Single edits to a nanobody against bacterial pyridoxal phosphate homeostasis protein

The target was bacterial pyridoxal phosphate homeostasis protein: MSGSVAERLASVRERVAAACARAGRPVESVTLVAVSKLKPADLIREAYAAGQRDFGENYAQELRDKAAELEDLEGLRWHAIGALQTNKVKYVARAAGAFHALDRLEVARELSKRREGAPPLPVYVEVNVGGESTKSGRRPTRSASSWMRSAPCRPPGGGADGAAAPTEEEARARADFQALRELARVHGLPGLSMGTTHDFEWAIEEGATVVRVGTAIFGERALKSP

The starting nanobody, numbered sequentially along its chain, was: DVQLVESGGGLVQAGGSLRLSCAASGFDFSYFDMYWGRQAPGKGREWVSFIDYNGFFIAYASSVKGRFTISRDNAKNTLYLQMNNLKPEDTALYYCAKENNGLINPGFDSWGQGTQVTVSS

This is the structural model for those sequences.
Amino acid sequence: MSGSVAERLASVRERVAAACARAGRPVESVTLVAVSKLKPADLIREAYAAGQRDFGENYAQELRDKAAELEDLEGLRWHAIGALQTNKVKYVARAAGAFHALDRLEVARELSKRREGAPPLPVYVEVNVGGESTKSGRRPTRSASSWMRSAPCRPPGGGADGAAAPTEEEARARADFQALRELARVHGLPGLSMGTTHDFEWAIEEGATVVRVGTAIFGERALKSP
Amino acid sequence: DVQLVESGGGLVQAGGSLRLSCAASGFDFSYFDMYWGRQAPGKGREWVSFIDYNGFFIAYASSVKGRFTISRDNAKNTLYLQMNNLKPEDTALYYCAKENNGLINPGFDSWGQGTQVTVSS
């Protein structure tokens, strides 16, 4: 079933629901973010017509431009998921509904400044579980709150097809998710933005509250030979 | 048409409690983050409490944290604010607002007319 964006989105939603059921979690406990970086607005409109409201963008100016182009789509929520340079904060601070890449105090201060007087929005502190210190769980802002986000620090591509057992790949992914969950617990952070196209079901089973899925919804890239 | 109708305000003595309600219509309530704001005489508007569309992210202004509780019922299209241990400085017009999912300056066409809360000392 690799048809339209709408059909792929429905398939991903069924997989989210099934993973929630296996984990004994309500489906509402997981937010699906459709990662739309470098995709034309028409595909976003198709996903929106199929009920998707949460979209992720890696690049600050692309987020700004898409938010302006798609302002007619009521209820759409933008997630800024890529690393954010301080001088680019202005493009997303007043348009994004969540920030998943808070990794520096300077960015946090600029976000707070640009949002002064507004209600706070979810902010996820980016953590590299393979080498990051536990200090990454601190929240420096007054107008935002923090949730824990896994950094893309260990891609699942360590094994070749057939050469790496699926169980080994699963075990590595689950270990990373468990480490992030424990960091969030230690720092009192209730949210976990972790899991992508190839491992979001495992992430949900390990407690993810946000999963970020792109290629399974929008792209043919997952079908290309390695 | 977006309509937000607040109710439950009134006159209350310091230390008392009130429960505000906001009935929403004209949009799909379950897709939007919501907040309560207030405007006291001679002051600018300020946000008071925020709740996201599924109720998992909740935030309070520091001046009300621990005393106010925001909630929503998506099946009834209703936003609530339980206000306990009210203080004279809580006197204000309280309004609910449809958050535009991150767009700051939500605009005056995305909130209700408000309900007056007056706290006597």
């Amino acid at each position: 079933m690799s048809g339209s964006v709408a059909e792929r989105l429905a398939s991903v939603r069924e997989r989210v629901a099934a993973a929630c059921a296996r984990a004994g979690r309500p489906v509402e406990s997981v937010t699906l973010v459709a990662v739309s970086k470098l995709k034309p607005a028409d595909l976003i409109r198709e996903a929106y017509a199929a009920g998707q409201r949460d979209f992720g963008e890696n690049y600050a100016q692309e987020l700004r431009d898409k938010a302006a182009e798609l302002e007619d789509l009521e209820g759409l929520r933008w997630h800024a998921i890529g690393a954010l340079q301080t001088n680019k904060v202005k493009y997303v601070a007043r348009a994004a509904g969540a920030f998943h890449a808070l990794d520096r105090l300077e960015v946090a201060r600029e976000l707070s400044k640009r949002r002064e007087g507004a209600p706070p929005l979810p902010v996820y502190v980016e953590v590299n579980v393979g080498g990051e210190s536990t200090k990454s769980g601190r929240r420096p802002t007054r107008s935002a709150s923090s949730w824990m986000r896994s950094a893309p620090c260990r891609p699942p591509g360590g094994g070749a097809d057939g050469a790496a057992a699926p169980t080994e790949e699963e075990a590595r992914a689950r270990a990373d998710f468990q480490a992030l969950r424990e960091l969030a617990r230690v720092h009192g952070l209730p949210g976990l933005s972790m899991g992508t196209t190839h491992d979001f079901e495992w992430a949900i089973e390990e407690g993810a509250t946000v999963v970020r899925v792109g290629t399974a919804i929008f792209g043919e890239r997952a079908l290309k030979s390695p | 048409d977006v309509q937000l109708v607040e109710s439950g305000g009134g006159l209350v003595q310091a230390g008392g409690s009130l429960r505000l309600s906001c009935a929403a219509s004209g949009f799909d309530f379950s897709y939007f983050d919501m907040y309560w704001g207030r405007q006291a005489p001679g002051k600018g508007r300020e946000w008071v409490s925020f709740i996201d569309y599924n109720g998992f992210f909740i935030a309070y202004a520091s001046s009300v944290k621990g005393r106010f509780t925001i909630s929503r019922d998506n099946a009834k299209n209703t936003l609530y604010l339980q206000m306990n241990n009210l203080k004279p400085e809580d006197t204000a017009l309280y309004y609910c607002a449809k958050e535009n999912n991150g767009l700051i300056n939500p605009g005056f066409d995305s909130w209700g007319q408000g309900t007056q809360v007056t706290v006597s000392s």

All complexes were modeled, and all binding outcomes were predicted from them rather than measured.

The first mutant, F56->N in CDR2, was predicted to bind worse than the starting design, which remained the baseline. Binder F56 had rested against target S29, whereas the mutant could not be placed reliably. A small polar amide was probably a poor substitute for the broad aromatic surface.

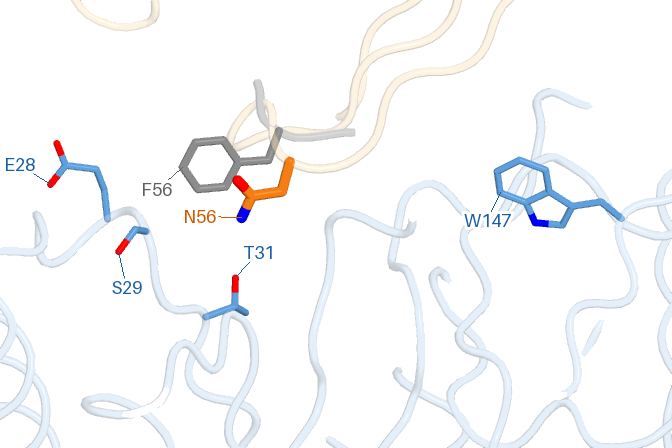
F56->N is shown with the old side chain in gray, the new one in orange, and target E28, S29, T31 and W147 in blue. Throughout, dashed lines are the polar contacts of just the one model drawn; a bond that most other predictions lack is treated as absent in the text.

Y53->D, also in CDR2, was predicted to bind far worse. The tyrosine had hydrogen-bonded to target T31 and lain against target R77. No dependable pose emerged with aspartate, suggesting that a negative charge near the arginine could not replace the ring's reach and packing.

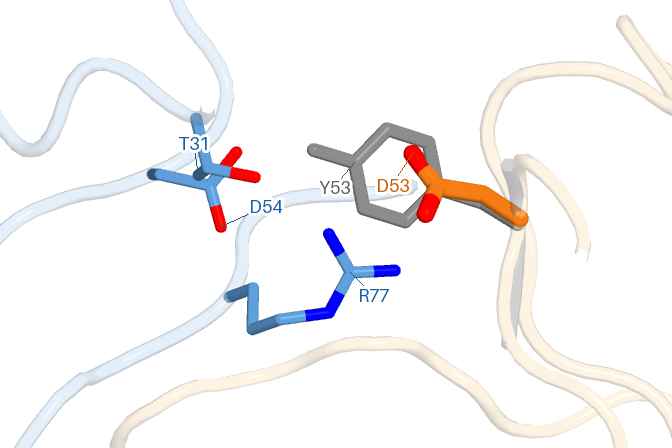
Y53->D is overlaid on the baseline pose beside target T31, D54 and R77.

With N54->H in CDR2, the nanobody was predicted to bind better, and this mutant became the baseline. Asparagine had only grazed target E28 and T31, while histidine formed a hydrogen bond to T31. The larger side chain plausibly brought a polar group within reach of that strand residue.

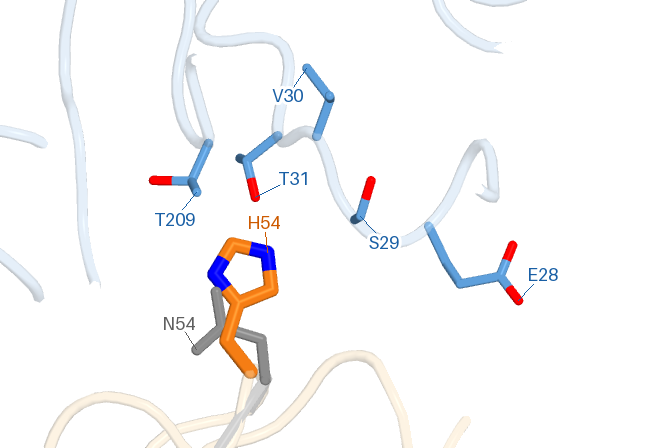
N54->H is shown near target E28, S29, T31 and T209, with the old binder overlaid on the new pose.

The CDR3 mutant N101->G was predicted to bind far worse than this baseline. Binder N101 had hydrogen-bonded to the target's G75 backbone and to R77, packed against R77, and made a backbone-to-backbone hydrogen bond with target G97. Glycine kept only glancing contacts, and the salt bridge from binder E99 to target R115 also disappeared. Loss of this polar network was the likely cause.

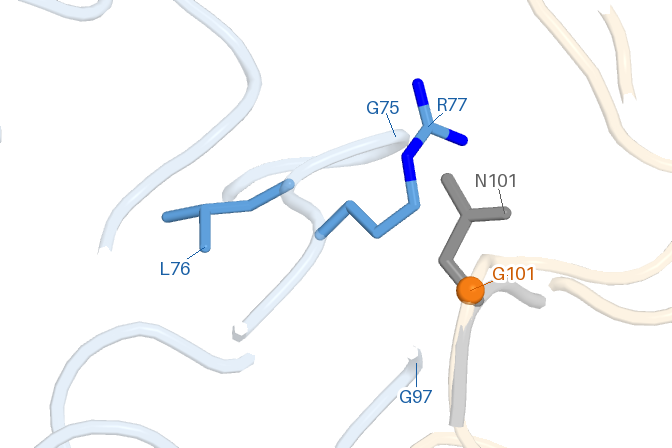
N101->G is shown with target G75, L76, R77 and G97.

Y53->E gave a mutant that was predicted to bind far worse. Where tyrosine had engaged target T31 and R77, glutamate yielded no trustworthy pose. Since the longer acid failed as aspartate had, the position appeared to need the ring, its hydroxyl or both, rather than a carboxylate.

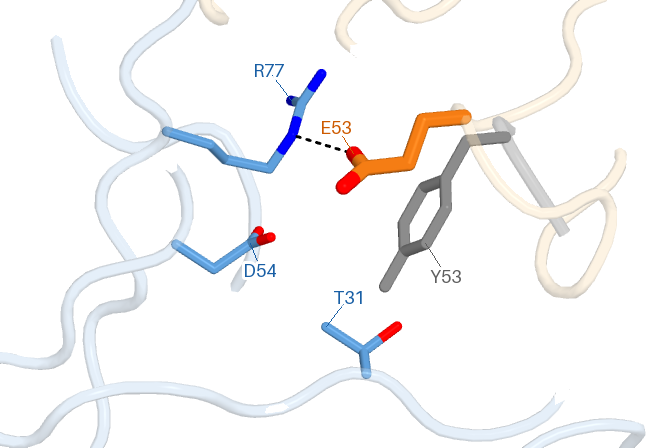
Y53->E is shown beside target T31, D54 and R77.

The mutant carrying L103->H in CDR3 was predicted to bind better and was adopted as the baseline. Both leucine and histidine merely brushed target R94 and A95, so the contacts did not explain the gain. A more polar residue may have suited a loosely packed position beside a charged loop.

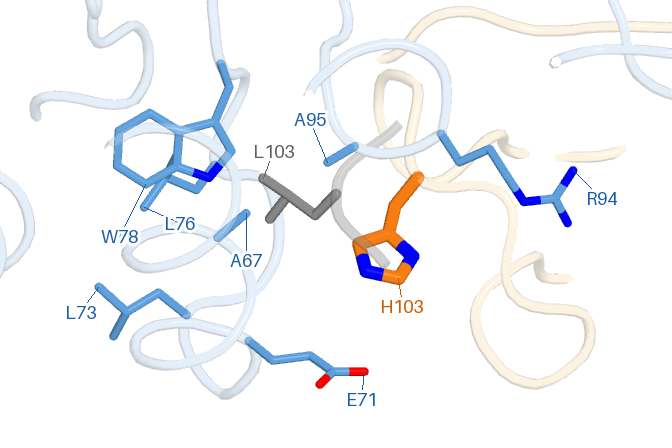
L103->H is shown with target residues including E71, L76, W78, R94 and A95.

After the edit N101->S, the nanobody was predicted to bind far worse. Serine still lay against target R77 but lacked asparagine's hydrogen bonds to target G75, R77 and G97, and binder Y53 no longer packed against target T31. The short hydroxyl side chain apparently could not reproduce the amide's bonding geometry.

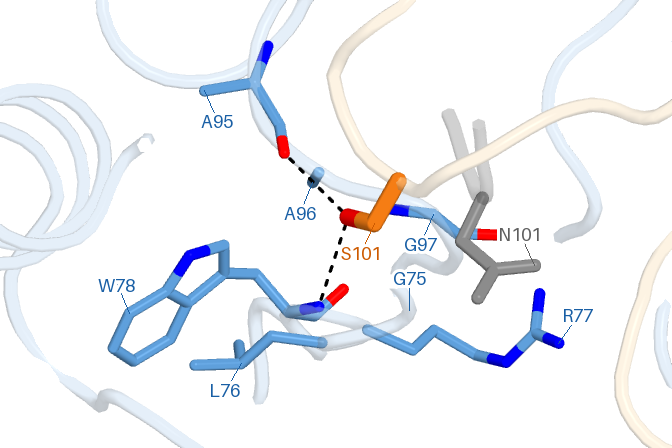
N101->S is shown among target residues including G75, R77, A95 and G97.

F56->H was predicted to bind worse. In the current baseline, binder F56 sat against target P190 and T209, which histidine touched only lightly. Binder Y53 traded its contacts with target T31 for target D54, and binder W47 lost a hydrogen bond to the target's A118 backbone, although binder F50 gained packing against target P120. Together with the asparagine mutant, this suggested that position 56 preferred a nonpolar ring to a polar group, even an aromatic one.

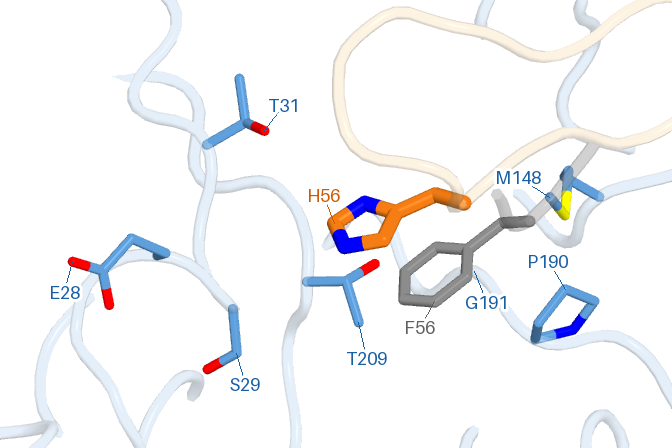
F56->H is shown near target E28, S29, M148, P190 and T209.

The CDR3 mutant I104->L was predicted to bind about as well as the baseline, which was retained. Either residue made a backbone-to-backbone hydrogen bond with target R94 and nestled against target R94, R115 and A118. The site seemed to accept aliphatic bulk with either branching pattern.

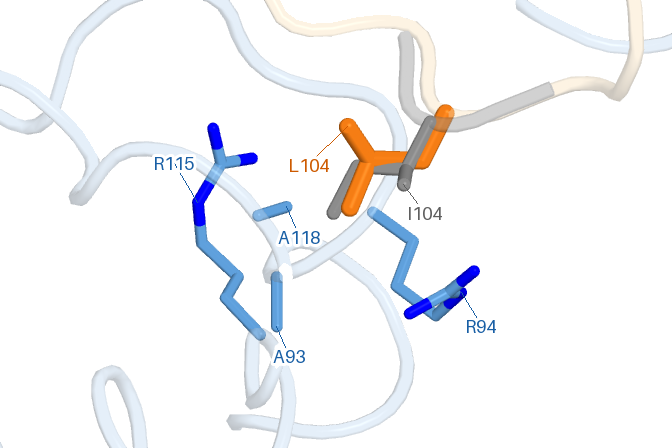
I104->L is shown with target A93, R94, R115 and A118.

With F57->L in CDR2, the nanobody was predicted to bind far worse. The phenyl ring had packed against target P120, P122 and W147, and the mutant had no reliable placement. Aromatic faces stack well on proline and tryptophan, so leucine probably lacked the necessary shape despite being hydrophobic.

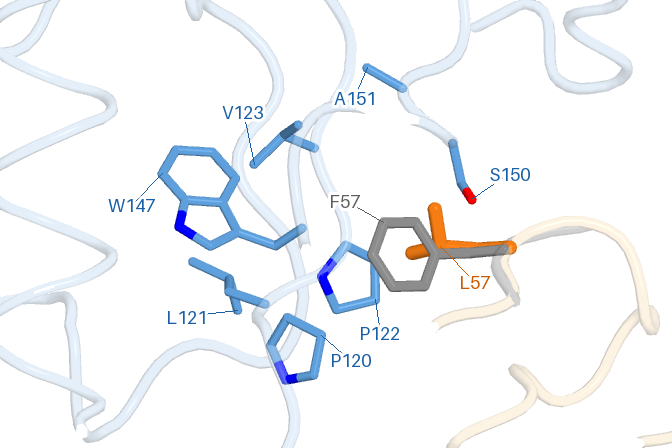
F57->L is overlaid on the baseline pose near target P120, L121, P122 and W147.

D33->E in CDR1 was predicted to bind far worse. Binder D33 had formed a salt bridge with target R77 in the starting design, but only skirted target R77 and G97 in the baseline. Such light contacts did not explain the large effect, and the mutant's pose was uncertain. There may have been no room for a longer acid.

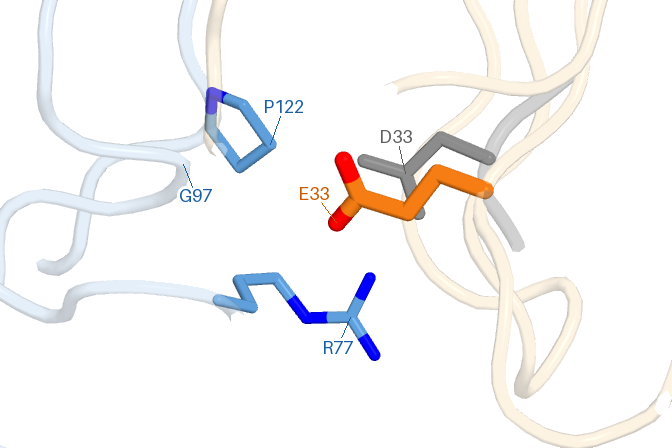
D33->E is shown with target R77, G97 and P122.

The framework mutant F50->E was predicted to bind far worse. Binder F50 had covered target P119 and P122, and no convincing complex was obtained with glutamate. The edit presumably removed ring packing while placing a charge against a nonpolar surface that could not compensate for it.

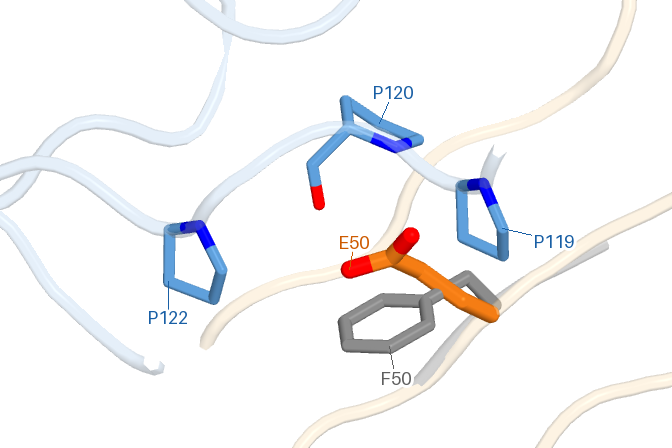
F50->E is overlaid on the baseline pose beside target P119, P120 and P122.

E99->Q in CDR3 was predicted to bind better and was carried forward. Glutamate had formed a salt bridge with target R115, whereas glutamine made only marginal contact with target R115 and P119. Binder N101 also lost its backbone hydrogen bond to target G97. These losses did not account for the improvement, though a neutral amide may have been less costly to shield from water.

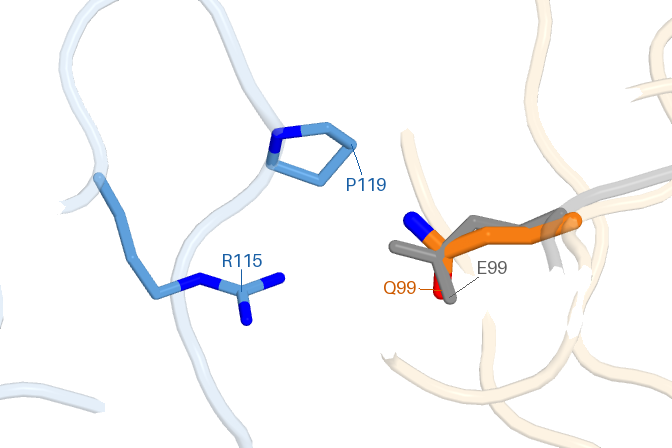
E99->Q is shown with target R115 and P119.

N101->G, now made on the baseline carrying N54->H/E99->Q/L103->H, was predicted to bind better and was kept. Asparagine's contacts with target G75 and R77 were lost, but glycine restored the backbone hydrogen bond to target G97. Earlier, the same edit had removed that bond and been strongly disfavored. Binder Q99, H103 or both may have changed how the loop settled, letting a flexible glycine approach the target backbone.

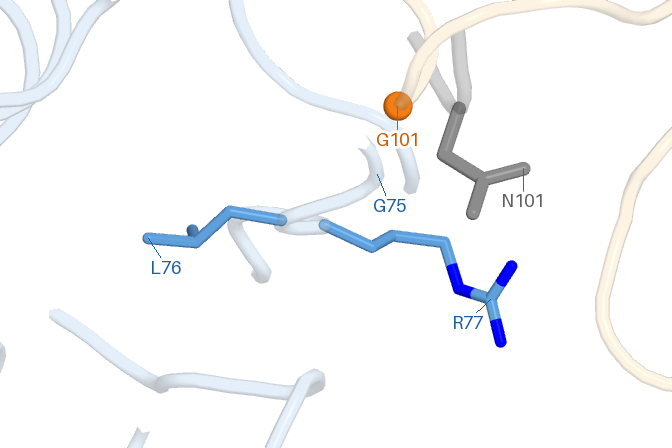
N101->G is shown beside target G75, L76 and R77.

The CDR3 mutant G102->H was predicted to bind worse and was not kept. The glycine backbone had hydrogen-bonded to target R115, whereas histidine leaned against target E71 and L76 and bonded to the target's L73 backbone. Elsewhere, binder K98 lost its salt bridge to target E74, binder N100 its hydrogen bond to the target's G75 backbone, and binder H103 its packing against target A95. Accommodating the side chain probably displaced the loop at a cost greater than the new contacts repaid.

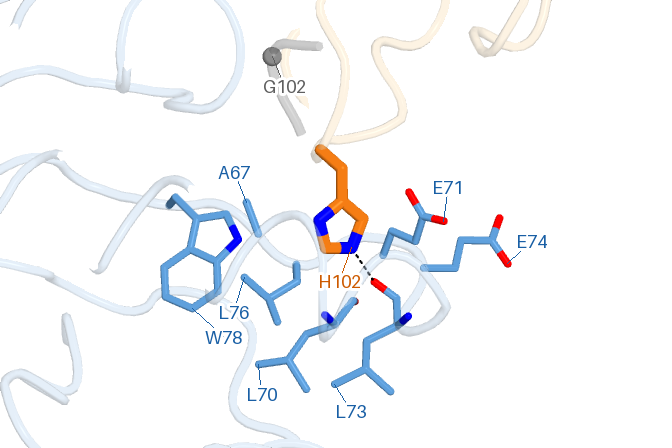
G102->H is shown near target E71, L73, E74 and L76, with the old binder overlaid on the new pose.

The best design in the series carried N54->H/E99->Q/N101->G/L103->H and was predicted to bind far better than the start, with a confidently modeled interface. Its sequence was: DVQLVESGGGLVQAGGSLRLSCAASGFDFSYFDMYWGRQAPGKGREWVSFIDYHGFFIAYASSVKGRFTISRDNAKNTLYLQMNNLKPEDTALYYCAKQNGGHINPGFDSWGQGTQVTVSS

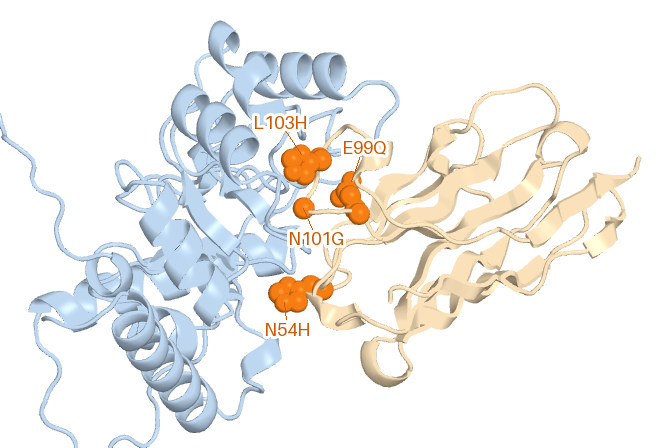
The final complex is shown with the target in pale blue, the binder in pale orange, and side chains differing from the start as orange spheres.

Overall, the predictions favored aromatic binder residues over the target's prolines, with F50 on P119 and P122, F57 on P122 and its neighbors, and F56 on P190. Binder Y35 and W47 also covered target P119 but were not varied. Near target T31 and R77, the preferred binder residues were tyrosine at 53, histidine at 54 and the short aspartate at 33. Acids at binder positions 50 and 53, polar residues at 56 and leucine at 57 were disfavored.

In CDR3, the predictions favored neutral Q99, H103, and either isoleucine or leucine at 104, with the loop's backbone hydrogen-bonded to target R94, G97 and R115. Glycine was preferred to bulky histidine at binder position 102. Position 101 depended on its neighbors: asparagine was favored over smaller residues while binder E99 remained, and glycine was favored only with both Q99 and H103 in place.